The target was Spore coat protein U domain-containing protein.

Target sequence: MCHQSKKQKNTSLKKQSKQKFKNQPKTNKMKKIIAIAAILTSTYAANAQVSSTATQTVNLNLSDAIELTFTGSGTATGTAVNLAFNTVNDYANGVTSAAQELKVRSNKNFTVTVKSSSTNFTYTGSTTPSPTMPVSGVLALKVTANGTSGTVASPFSTTAYSGLTSTNQNLISNGSRGGNQTFSVMYQATPGFSYPAGTYTTDVVYTATQL

Starting nanobody (VHH), numbered sequentially along the chain: QVQLVESGGGLVQAGDSLRLSCAASGRTFSTYAMGWFRQALGKEREFVAVILSDGSNTYYTDSVKGRFTISRDNAKNTVYLQMNSLKPEDTAVYYCARLISVTASKNRFSRSKRYWGQGTQVTVSS

Backbone model:
């Protein structure tokens, strides 16, 4: 009795709305016809409204654009990275830098390469003749963050330092286009005990190439 | 003013090899990165390979890695694409291009024009 009313009402309310229209008096059929005609008339009236349009072509003439910066100091050349060897264990184990962040802004995908600017460090100090310290075997980097959606290119990695040379090497492959494509590196220097006191200088040069 | 002229295309069978050449005219070829792109009928032009100006660094799209080799001869102002183990999916017009690079030392922003060759057709039948 009680369930019958609900289930029958559920079934009859939705299902019977159509069938009860067929059995209803003529006035109910007229109301349905009038309502349908009003809907159609309103639709036609809205669509039949006359309007006048004017068009103007706007052309956006974009060029290929790419930018590569260091984010720390906000300069194109970055702040110098100083690795100080203060203890005997520093010479024994090497010294690492703080993270250095770079940003690519590009309207196309890109690759990043890296090299040292020189085969040997430039020496400044009092030892004569000037000592020769190769960059290879002494200076290395590790990618500590990659926000480019690209791939860190072997032999570089996020887990281990890999050596730099004066020959370009792939660092980030196929970074995605965008205005905020960042990556970070840390440097490590392992000169050991073979070199006299002084300042040993090279530049690390990053190049971004649009694909 | 730069002109790029591709050559070496043709009709080959699947599994064959072809070598494409791109002769560059104009100044400073040796200072630019160069690339190969391709466009199949009804598709957009897609990246294939890039080589840096010193010839030591290359990058390839995944579908050609291990089969194609880009190289350059700066004395001849020429870039090459050696295409091995060709597949019907490699059928396209191949274009060489002069690419845009910037360094993080002096020029942190660059706007420049990419230059294209006229293309060479490669057709690989099964």
């Amino acid at each position: 009795m009680c369930h019958q009313s609900k289930k029958q009402k559920n079934t009859s309310l939705k299902k019977q709305s159509k069938q009860k229209f067929k059995n209803q008096p003529k006035t109910n059929k007229m109301k349905k016809i009038i309502a349908i005609a009003a809907i159609l008339t309103s639709t036609y009236a809205a669509n039949a409204q006359v309007s006048s349009t004017a068009t103007q072509t706007v052309n956006l003439n974009l060029s290929d654009a790419i930018e590569l910066t260091f984010t720390g100091s906000g300069t194109a050349t970055g702040t110098a990275v100083n690795l100080a060897f203060n203890t005997v264990n520093d010479y024994a184990n090497g010294v690492t830098s703080a993270a250095q962040e770079l940003k690519v802004r590009s309207n196309k995908n890109f690759t990043v390469t890296v090299k040292s600017s020189s085969t040997n460090f430039t020496y400044t100090g009092s030892t004569t003749p000037s000592p020769t310290m190769p960059v290879s075997g002494v200076l290395a980097l590790k990618v500590t963050a990659n926000g480019t959606s690209g791939t860190v290119a072997s032999p570089f990695s996020t887990t281990a330092y890999s050596g730099l040379t004066s020959t370009n090497q792939n660092l980030i492959s196929n970074g995605s286009r965008g205005g905020n494509q960042t990556f970070s590196v840390m440097y490590q220097a392992t000169p050991g005990f073979s070199y006299p006191a002084g300042t040993y200088t090279t530049d690390v040069v990053y190049t971004a190439t649009q694909l | 003013q730069v002109q790029l002229v591709e050559s070496g295309g043709g009709l080959v069978q699947a599994g064959d090899s072809l070598r494409l050449s791109c002769a560059a005219s104009g100044r400073t070829f040796s200072t630019y990165a160069m690339g190969w792109f391709r466009q199949a009928l009804g598709k957009e032009r897609e990246f294939v390979a890039v080589i840096l100006s010193d010839g030591s660094n290359t990058y390839y799209t995944d579908s050609v890695k291990g089969r194609f080799t880009i190289s350059r001869d700066n004395a001849k102002n020429t870039v090459y694409l050696q295409m091995n183990s060709l597949k019907p999916e490699d059928t396209a017009v191949y274009y060489c291009a002069r690419l845009i690079s910037v360094t993080a030392s002096k020029n942190r922003f660059s706007r420049s024009k990419r230059y294209w060759g006229q293309g060479t057709q490669v057709t690989v039948s099964s």

All structures and binding outcomes came from computed models of the complex, and none was measured.

The first design carried the replacement R111Y in the binder's CDR3, and the call was that predicted binding fell sharply. The arginine had only grazed target D64, yet with tyrosine the binder could not be placed reliably. Losing a positive charge near an acidic residue may have mattered, but so faint a contact hardly explained the result. The starting design remained the template, the best sequence so far.

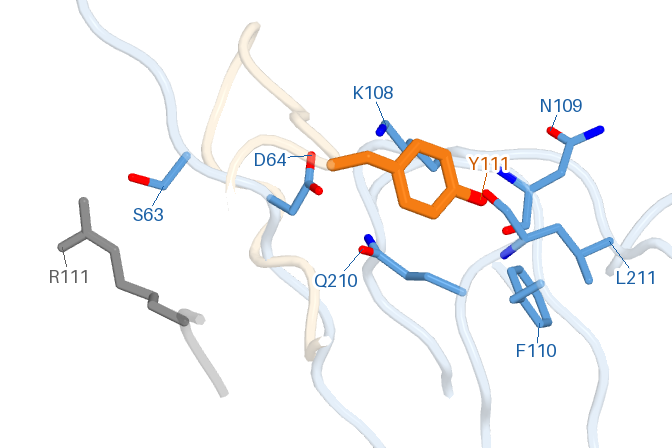
R111Y is overlaid on the earlier pose near target D64, K108 and Q210, with the old side chain gray, the new one orange and target residues blue. Throughout, dashed lines are the polar contacts of just the one model drawn; only those that persist from model to model count as bonds in the text.

Following Y59T in CDR2 with I100N and F109M in CDR3, the complex showed impaired predicted binding. Binder Y59 had rested against target S173, N174 and L211, and F109 against target A65 and E67, whereas their successors only brushed the surface. N100 kept the backbone hydrogen bond to target Q210 but lost the packing against D64. Each site gave something up, so none could be blamed alone, and the template stood.

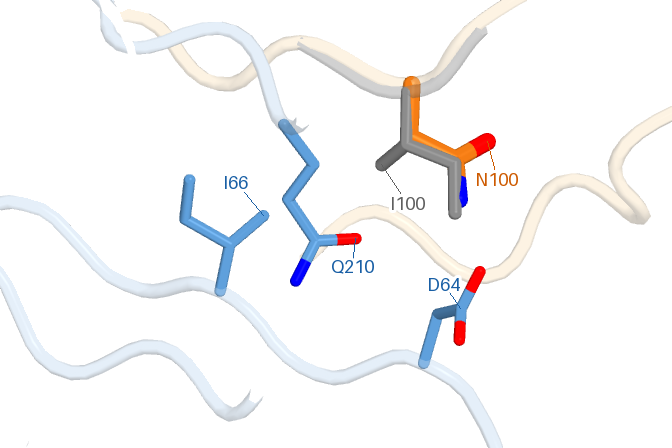
I100N is shown with target D64, I66 and Q210.

The modelled interaction between the target and the I100K variant benefited. Isoleucine had lain against target D64, while lysine hydrogen-bonded to that residue's backbone and leaned on target I66, keeping the backbone bond to Q210. A long aliphatic stem with a polar tip probably suited this mixed surface. Binder Y59 also gained a hydrogen bond to target N174, although CDR2 lost contacts with N168. This design became the template.

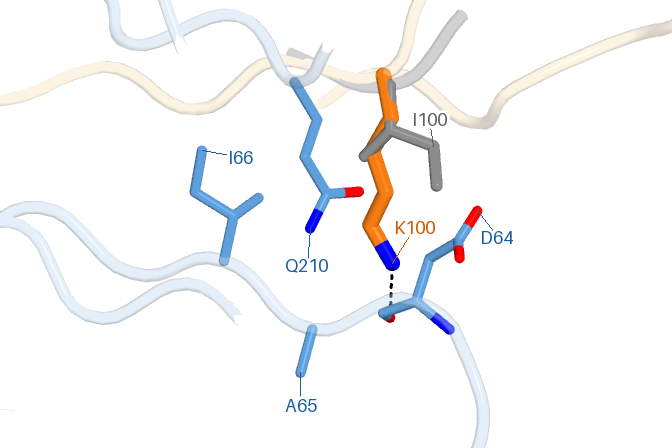
I100K is shown beside target D64, A65, I66 and Q210.

With K106S in CDR3, the binder was predicted to hold the target less tightly than the template did. Lysine had reached A80 in a target loop, while the shorter serine only skimmed target T77, G78 and D203. In this setting the lost reach apparently went uncompensated, and the replacement was dropped.

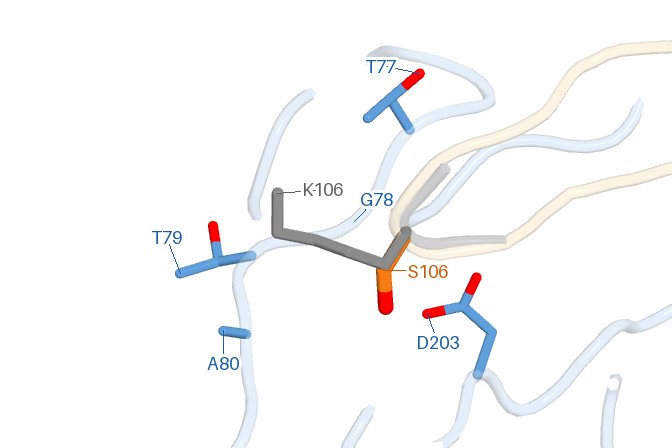
K106S is shown with target T77 through A80 and D203.

For F109T in CDR3, the computed verdict was that binding went down. Both side chains touched target A76, but binder T103 lost contact with target V205, and binder R108 with target S117, while other contacts formed. The aromatic ring may have helped shape the loop, though this mixed exchange did not establish a cause. The template kept F109.

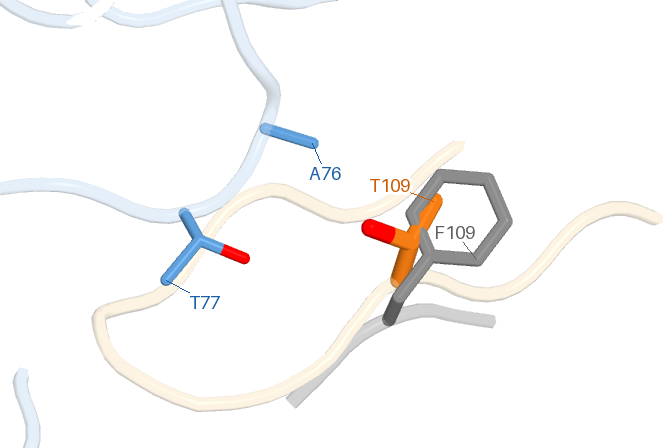
F109T is shown near target A76 and T77.

After L52H in CDR2 with S101E and A104V in CDR3, the complex showed improved predicted binding. H52 stayed against target T113 and exchanged N170 for T209. E101 kept serine's contact with target T209, hydrogen-bonded to it, and extended to T207. V104, like alanine, sat against target L68, F70 and A76 and paired with the backbone of Y206, plausibly filling that hydrophobic site more fully. The credit could not be divided, and all three replacements entered the template.

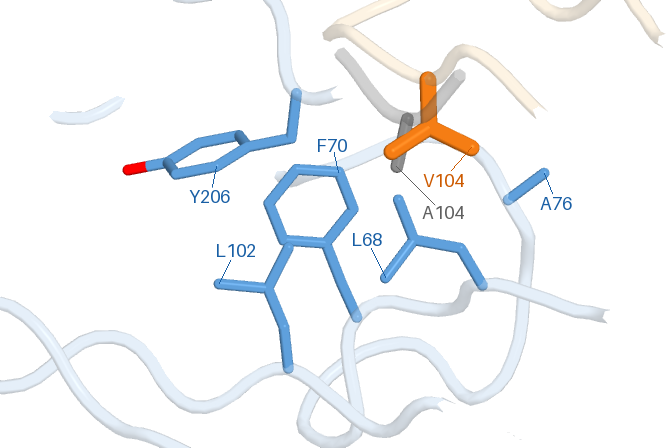
A104V is shown among target L68, F70, A76, L102 and Y206.

The predicted interaction suffered greatly in the design combining L99I, K106S and R108S, all in CDR3. I99 barely reached target T209, against which leucine had rested, and S106 lost target A80 without finding a lasting partner. S108 gained a backbone bond to target L68 and contact with A76, where arginine had only grazed T77. Meanwhile CDR2 lost contacts with target T113, T167 and Q169, suggesting a costly shift in pose. The template was unchanged.

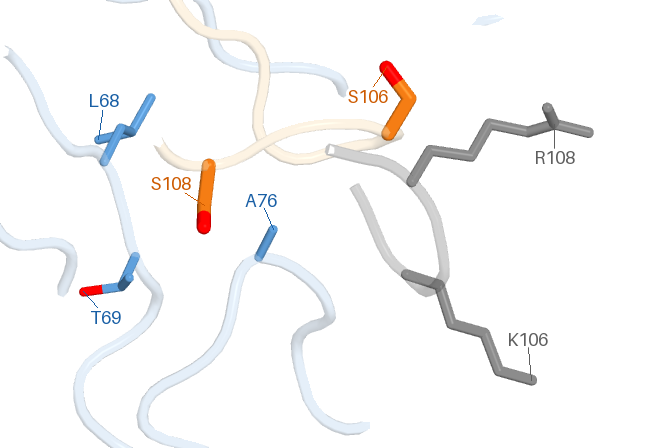
R108S and K106S are shown with target L68, T69 and A76, with the old binder laid onto the new pose.

Following T103D, S105A and R108F in CDR3, the binder was expected to bind far less tightly. D103 touched target V205 and T207 but lacked threonine's hydrogen bond to T207. A105 stayed against target V205 and lost the backbone bond to G78. F108 picked up target T69, A76 and a backbone bond to L68. As in the previous design, extra contacts at binder position 108 accompanied a poorer result, and nothing was carried forward.

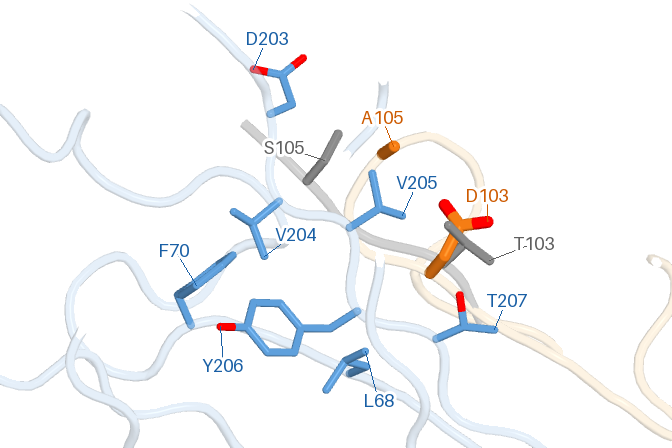
S105A and T103D are shown along target D203 through T207.

The call for L99M in CDR3 was that predicted binding went up. Both leucine and methionine lay against target T209, and binder R114 actually lost a hydrogen bond to the backbone of target L211, so the contacts did not explain the gain. The flexible, unbranched methionine may simply have fitted more comfortably. M99 joined the template.

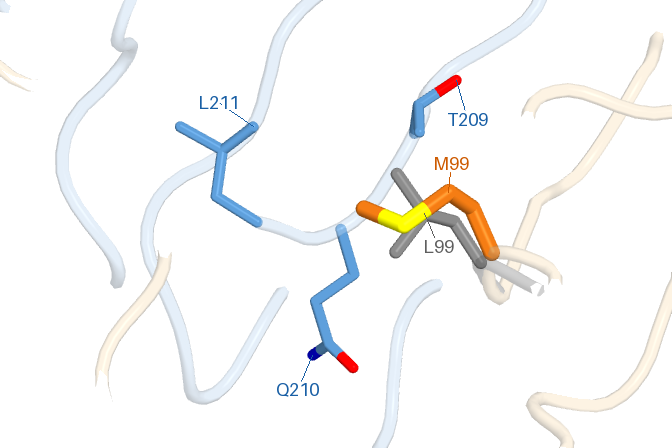
L99M is shown beside target T209, Q210 and L211.

With K100N, T103L and R114V in CDR3, the complex showed severely impaired predicted binding, and no dependable binding arrangement emerged. In the template, K100 had lain against target D64 and I66, T103 had hydrogen-bonded to target T207, and R114 had formed a salt bridge with target D64 and hydrogen bonds with Q210. Leucine and valine offered no such polar chemistry, and asparagine had less reach than lysine. Any of these losses could have contributed, and the design was discarded.

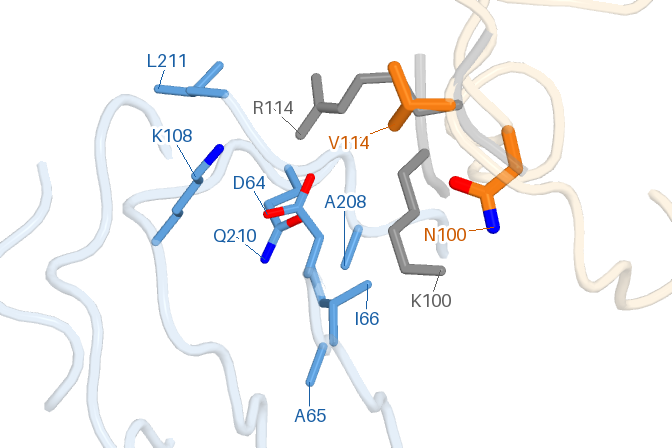
K100N and R114V are overlaid on the earlier pose near target D64, I66, K108 and Q210.

The modelled interaction with the N107Y variant was essentially unaffected. Asparagine at this CDR3 position had hydrogen-bonded to target D203. Tyrosine lay against D203 and bonded to it through the binder backbone, while binder S105 and K106 also gained bonds to it. One way of holding the aspartate apparently substituted for another, and the template retained N107.

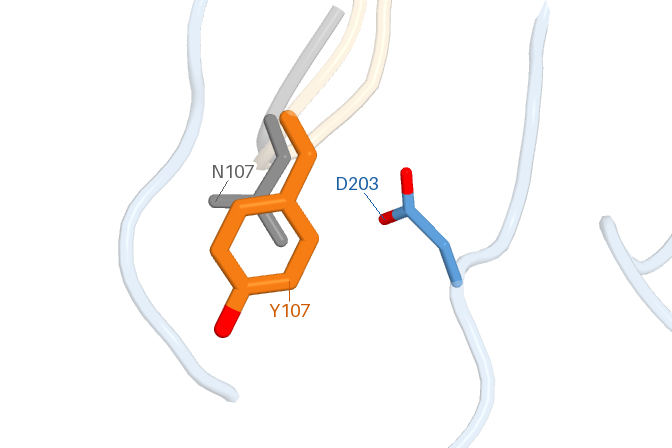
N107Y is shown next to target D203.

After S105L in CDR3, the binder was predicted to grip the target less tightly. Leucine touched target V205 as serine had, but binder K106 lost target A80 and binder N107 lost its hydrogen bond to target D203. The added bulk probably displaced these neighbours, and gains elsewhere did not make up for it. Serine stayed in the template.

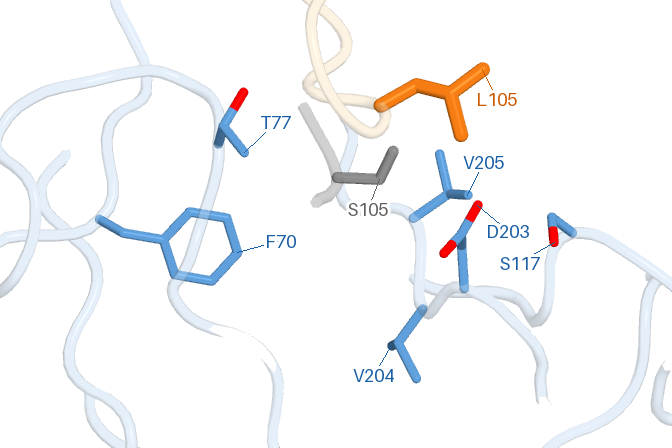
S105L is shown with target F70, T77, D203 and V205.

For K100Q, V104W and S105K together in CDR3, the prediction was that binding went down. Q100 still engaged target D64 and Q210 but lost I66. W104 lay against target A76, T77 and D203 and hydrogen-bonded to T77, giving up valine's contacts with L68 and F70 and its backbone bond to Y206. K105 lost target V205 and found no stable partner. Tryptophan was plausibly too large for the hydrophobic site, although it was not tested alone. The template stood.

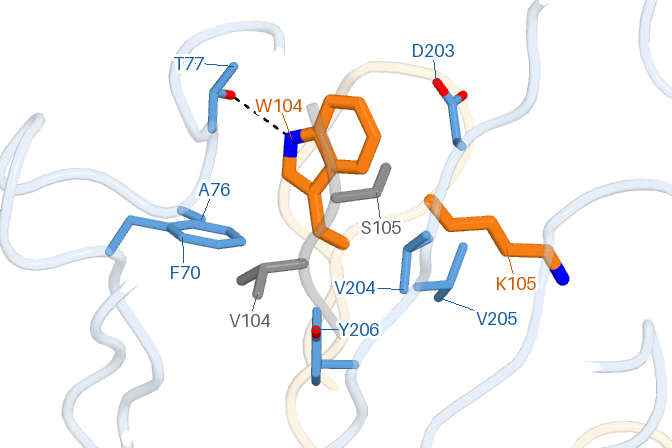
V104W and S105K are shown with target F70, A76, T77, D203 and V205.

Following N57A in CDR2 with K106S and N107S in CDR3, the complex showed improved computed binding. A57 gave up asparagine's hydrogen bonds to the backbone of target N168 and N170 and settled against N168 and Q169. Binder D54 now hydrogen-bonded to target N168, which binder H52 also reached. S106 loosened lysine's contact with target T79 and A80, and S107 preserved the bond to target D203. Since K106S alone had hurt an earlier template, its companions or the altered background presumably offset that cost. All three passed into the template.

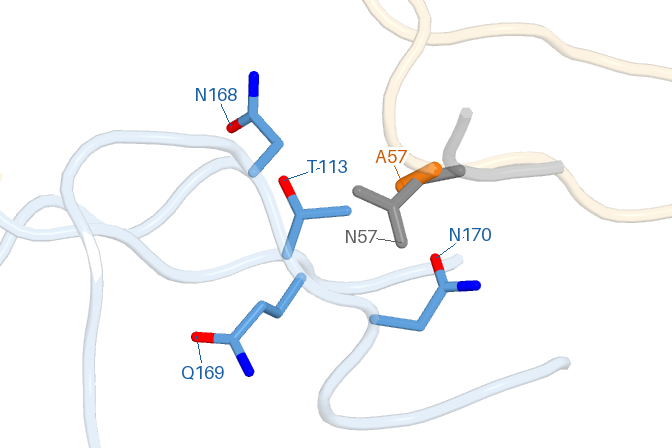
N57A is shown with target T113, N168, Q169 and N170.

The predicted interaction suffered heavily with V50S in CDR2 plus E101I and T103D in CDR3. S50 lost valine's faint contact with target T209 and L211. I101 still touched target T209 but no longer hydrogen-bonded to it or reached T207, and D103 touched target T207 without bonding to it. CDR2 contacts also thinned. The target's threonines seemed to prefer hydrogen-bonding partners, though the replacements were not separated. None was kept.

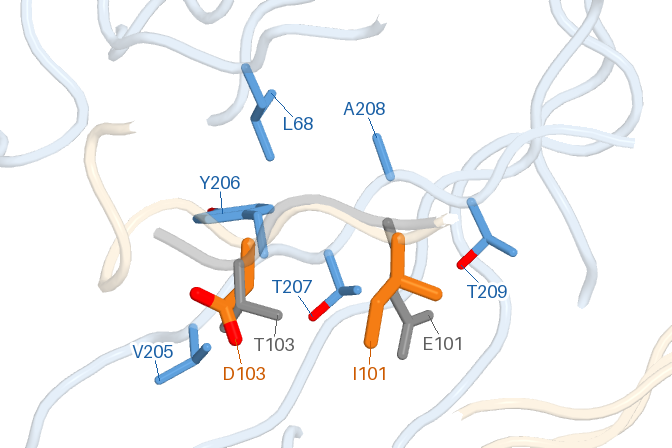
E101I and T103D are shown along target V205 through T209.

With H52Y in CDR2 and K100Q and K113E in CDR3, the binder was expected to bind about as tightly as the template. Y52 kept histidine's contacts and added a hydrogen bond to target T111, while binder A57 lost target N168. Q100 preserved lysine's contacts and bonded to the backbone of target D64, suggesting that a positive charge was dispensable there. Binder position 113 had no lasting target contact with either charge. The template did not change.

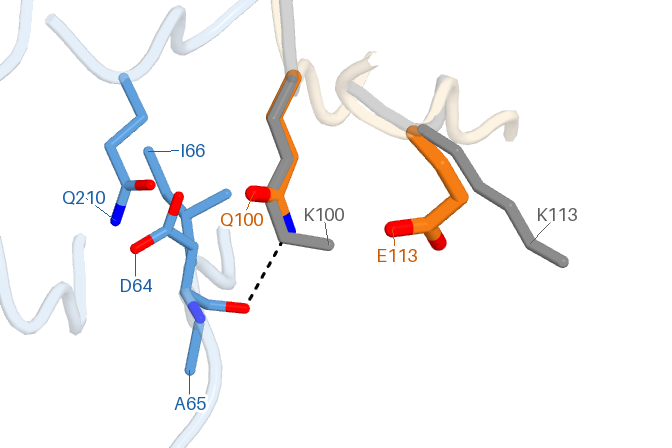
K100Q and K113E are shown with target D64, A65, I66 and Q210.

The call for R108T in CDR3 was that predicted binding stayed roughly flat. Arginine and threonine alike only brushed target T77, so this side chain probably contributed little in this pose. Binder S105 lost its backbone bond to target G78 without evident cost. The template kept R108.

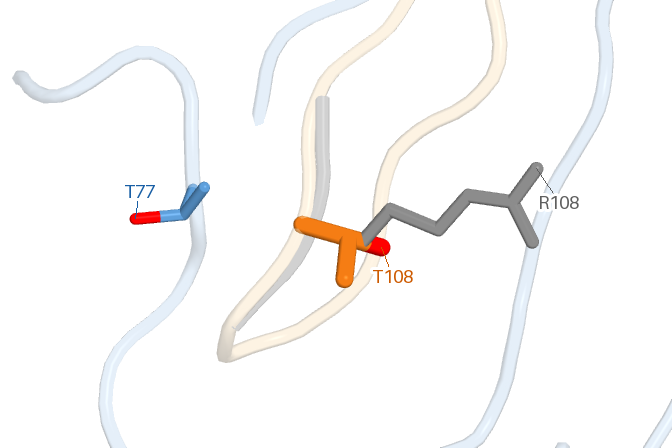
R108T is shown near target T77.

Following K100R in CDR3, the complex showed essentially unchanged predicted binding. Arginine retained lysine's contacts with target D64 and I66 and the backbone bond to Q210, and also pressed against Q210. Binder R114 lost its salt bridge with target D64 but gained a bond to the backbone of L211. These changes may have cancelled, and K100 stayed.

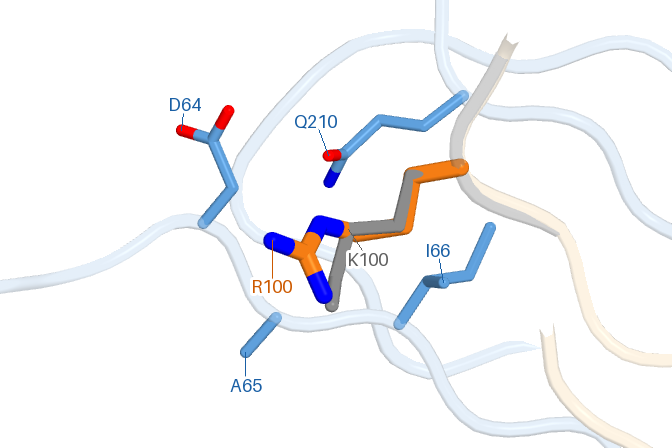
K100R is shown beside target D64, A65, I66 and Q210.

The best design overall therefore carried L52H, N57A, L99M, I100K, S101E, A104V, K106S and N107S. Its predicted binding was far better than that of the starting design, and its interface was modelled with confidence.

Final sequence: QVQLVESGGGLVQAGDSLRLSCAASGRTFSTYAMGWFRQALGKEREFVAVIHSDGSATYYTDSVKGRFTISRDNAKNTVYLQMNSLKPEDTAVYYCARMKEVTVSSSRFSRSKRYWGQGTQVTVSS

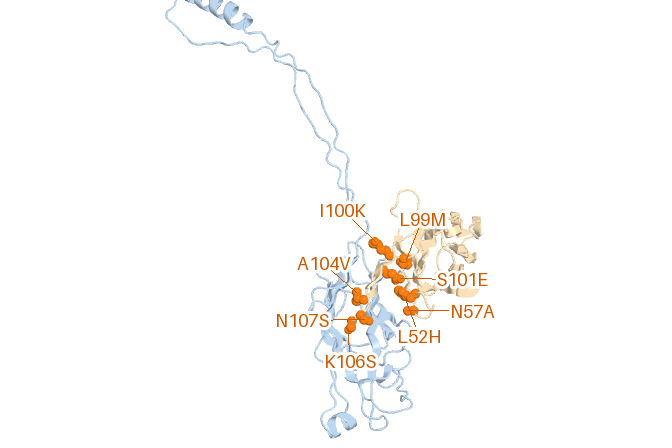
The whole final complex is shown with the target pale blue, the binder pale orange and the side chains that differ from the start as orange spheres.

Taken together, the predictions favored a CDR3 that ran alongside a target strand, with the backbones of binder residues 100, 102 and 104 bonded to target Q210, A208 and Y206. Along that stretch they favored methionine at 99 and a long, polar-tipped side chain at 100, where lysine helped and arginine or, in one combination, glutamine did about as well. Valines at binder 102 and 104 covered the target's hydrophobic I66, L68 and F70, while binder E101 and T103 hydrogen-bonded to target T209 and T207.

Around this core, the favored binder had small polar residues at 105 and 107 beside target D203, although 107 tolerated tyrosine. It kept phenylalanine at 109 and arginines at 111 and 114, the latter pair facing target E67 and D64. In CDR2, H52, D54 and a small residue at 57 gathered around target N168, while binder Y59 and the framework's F37 and F47 met target L211.

The predictions disfavored tyrosine at binder 111, leucine at 105, threonine at 109 and shortening K106 on its own. With less certainty, because they appeared only in combinations, they also disfavored asparagine at 100, tryptophan at 104, and replacements that removed the polar bonds of 101, 103 or 114.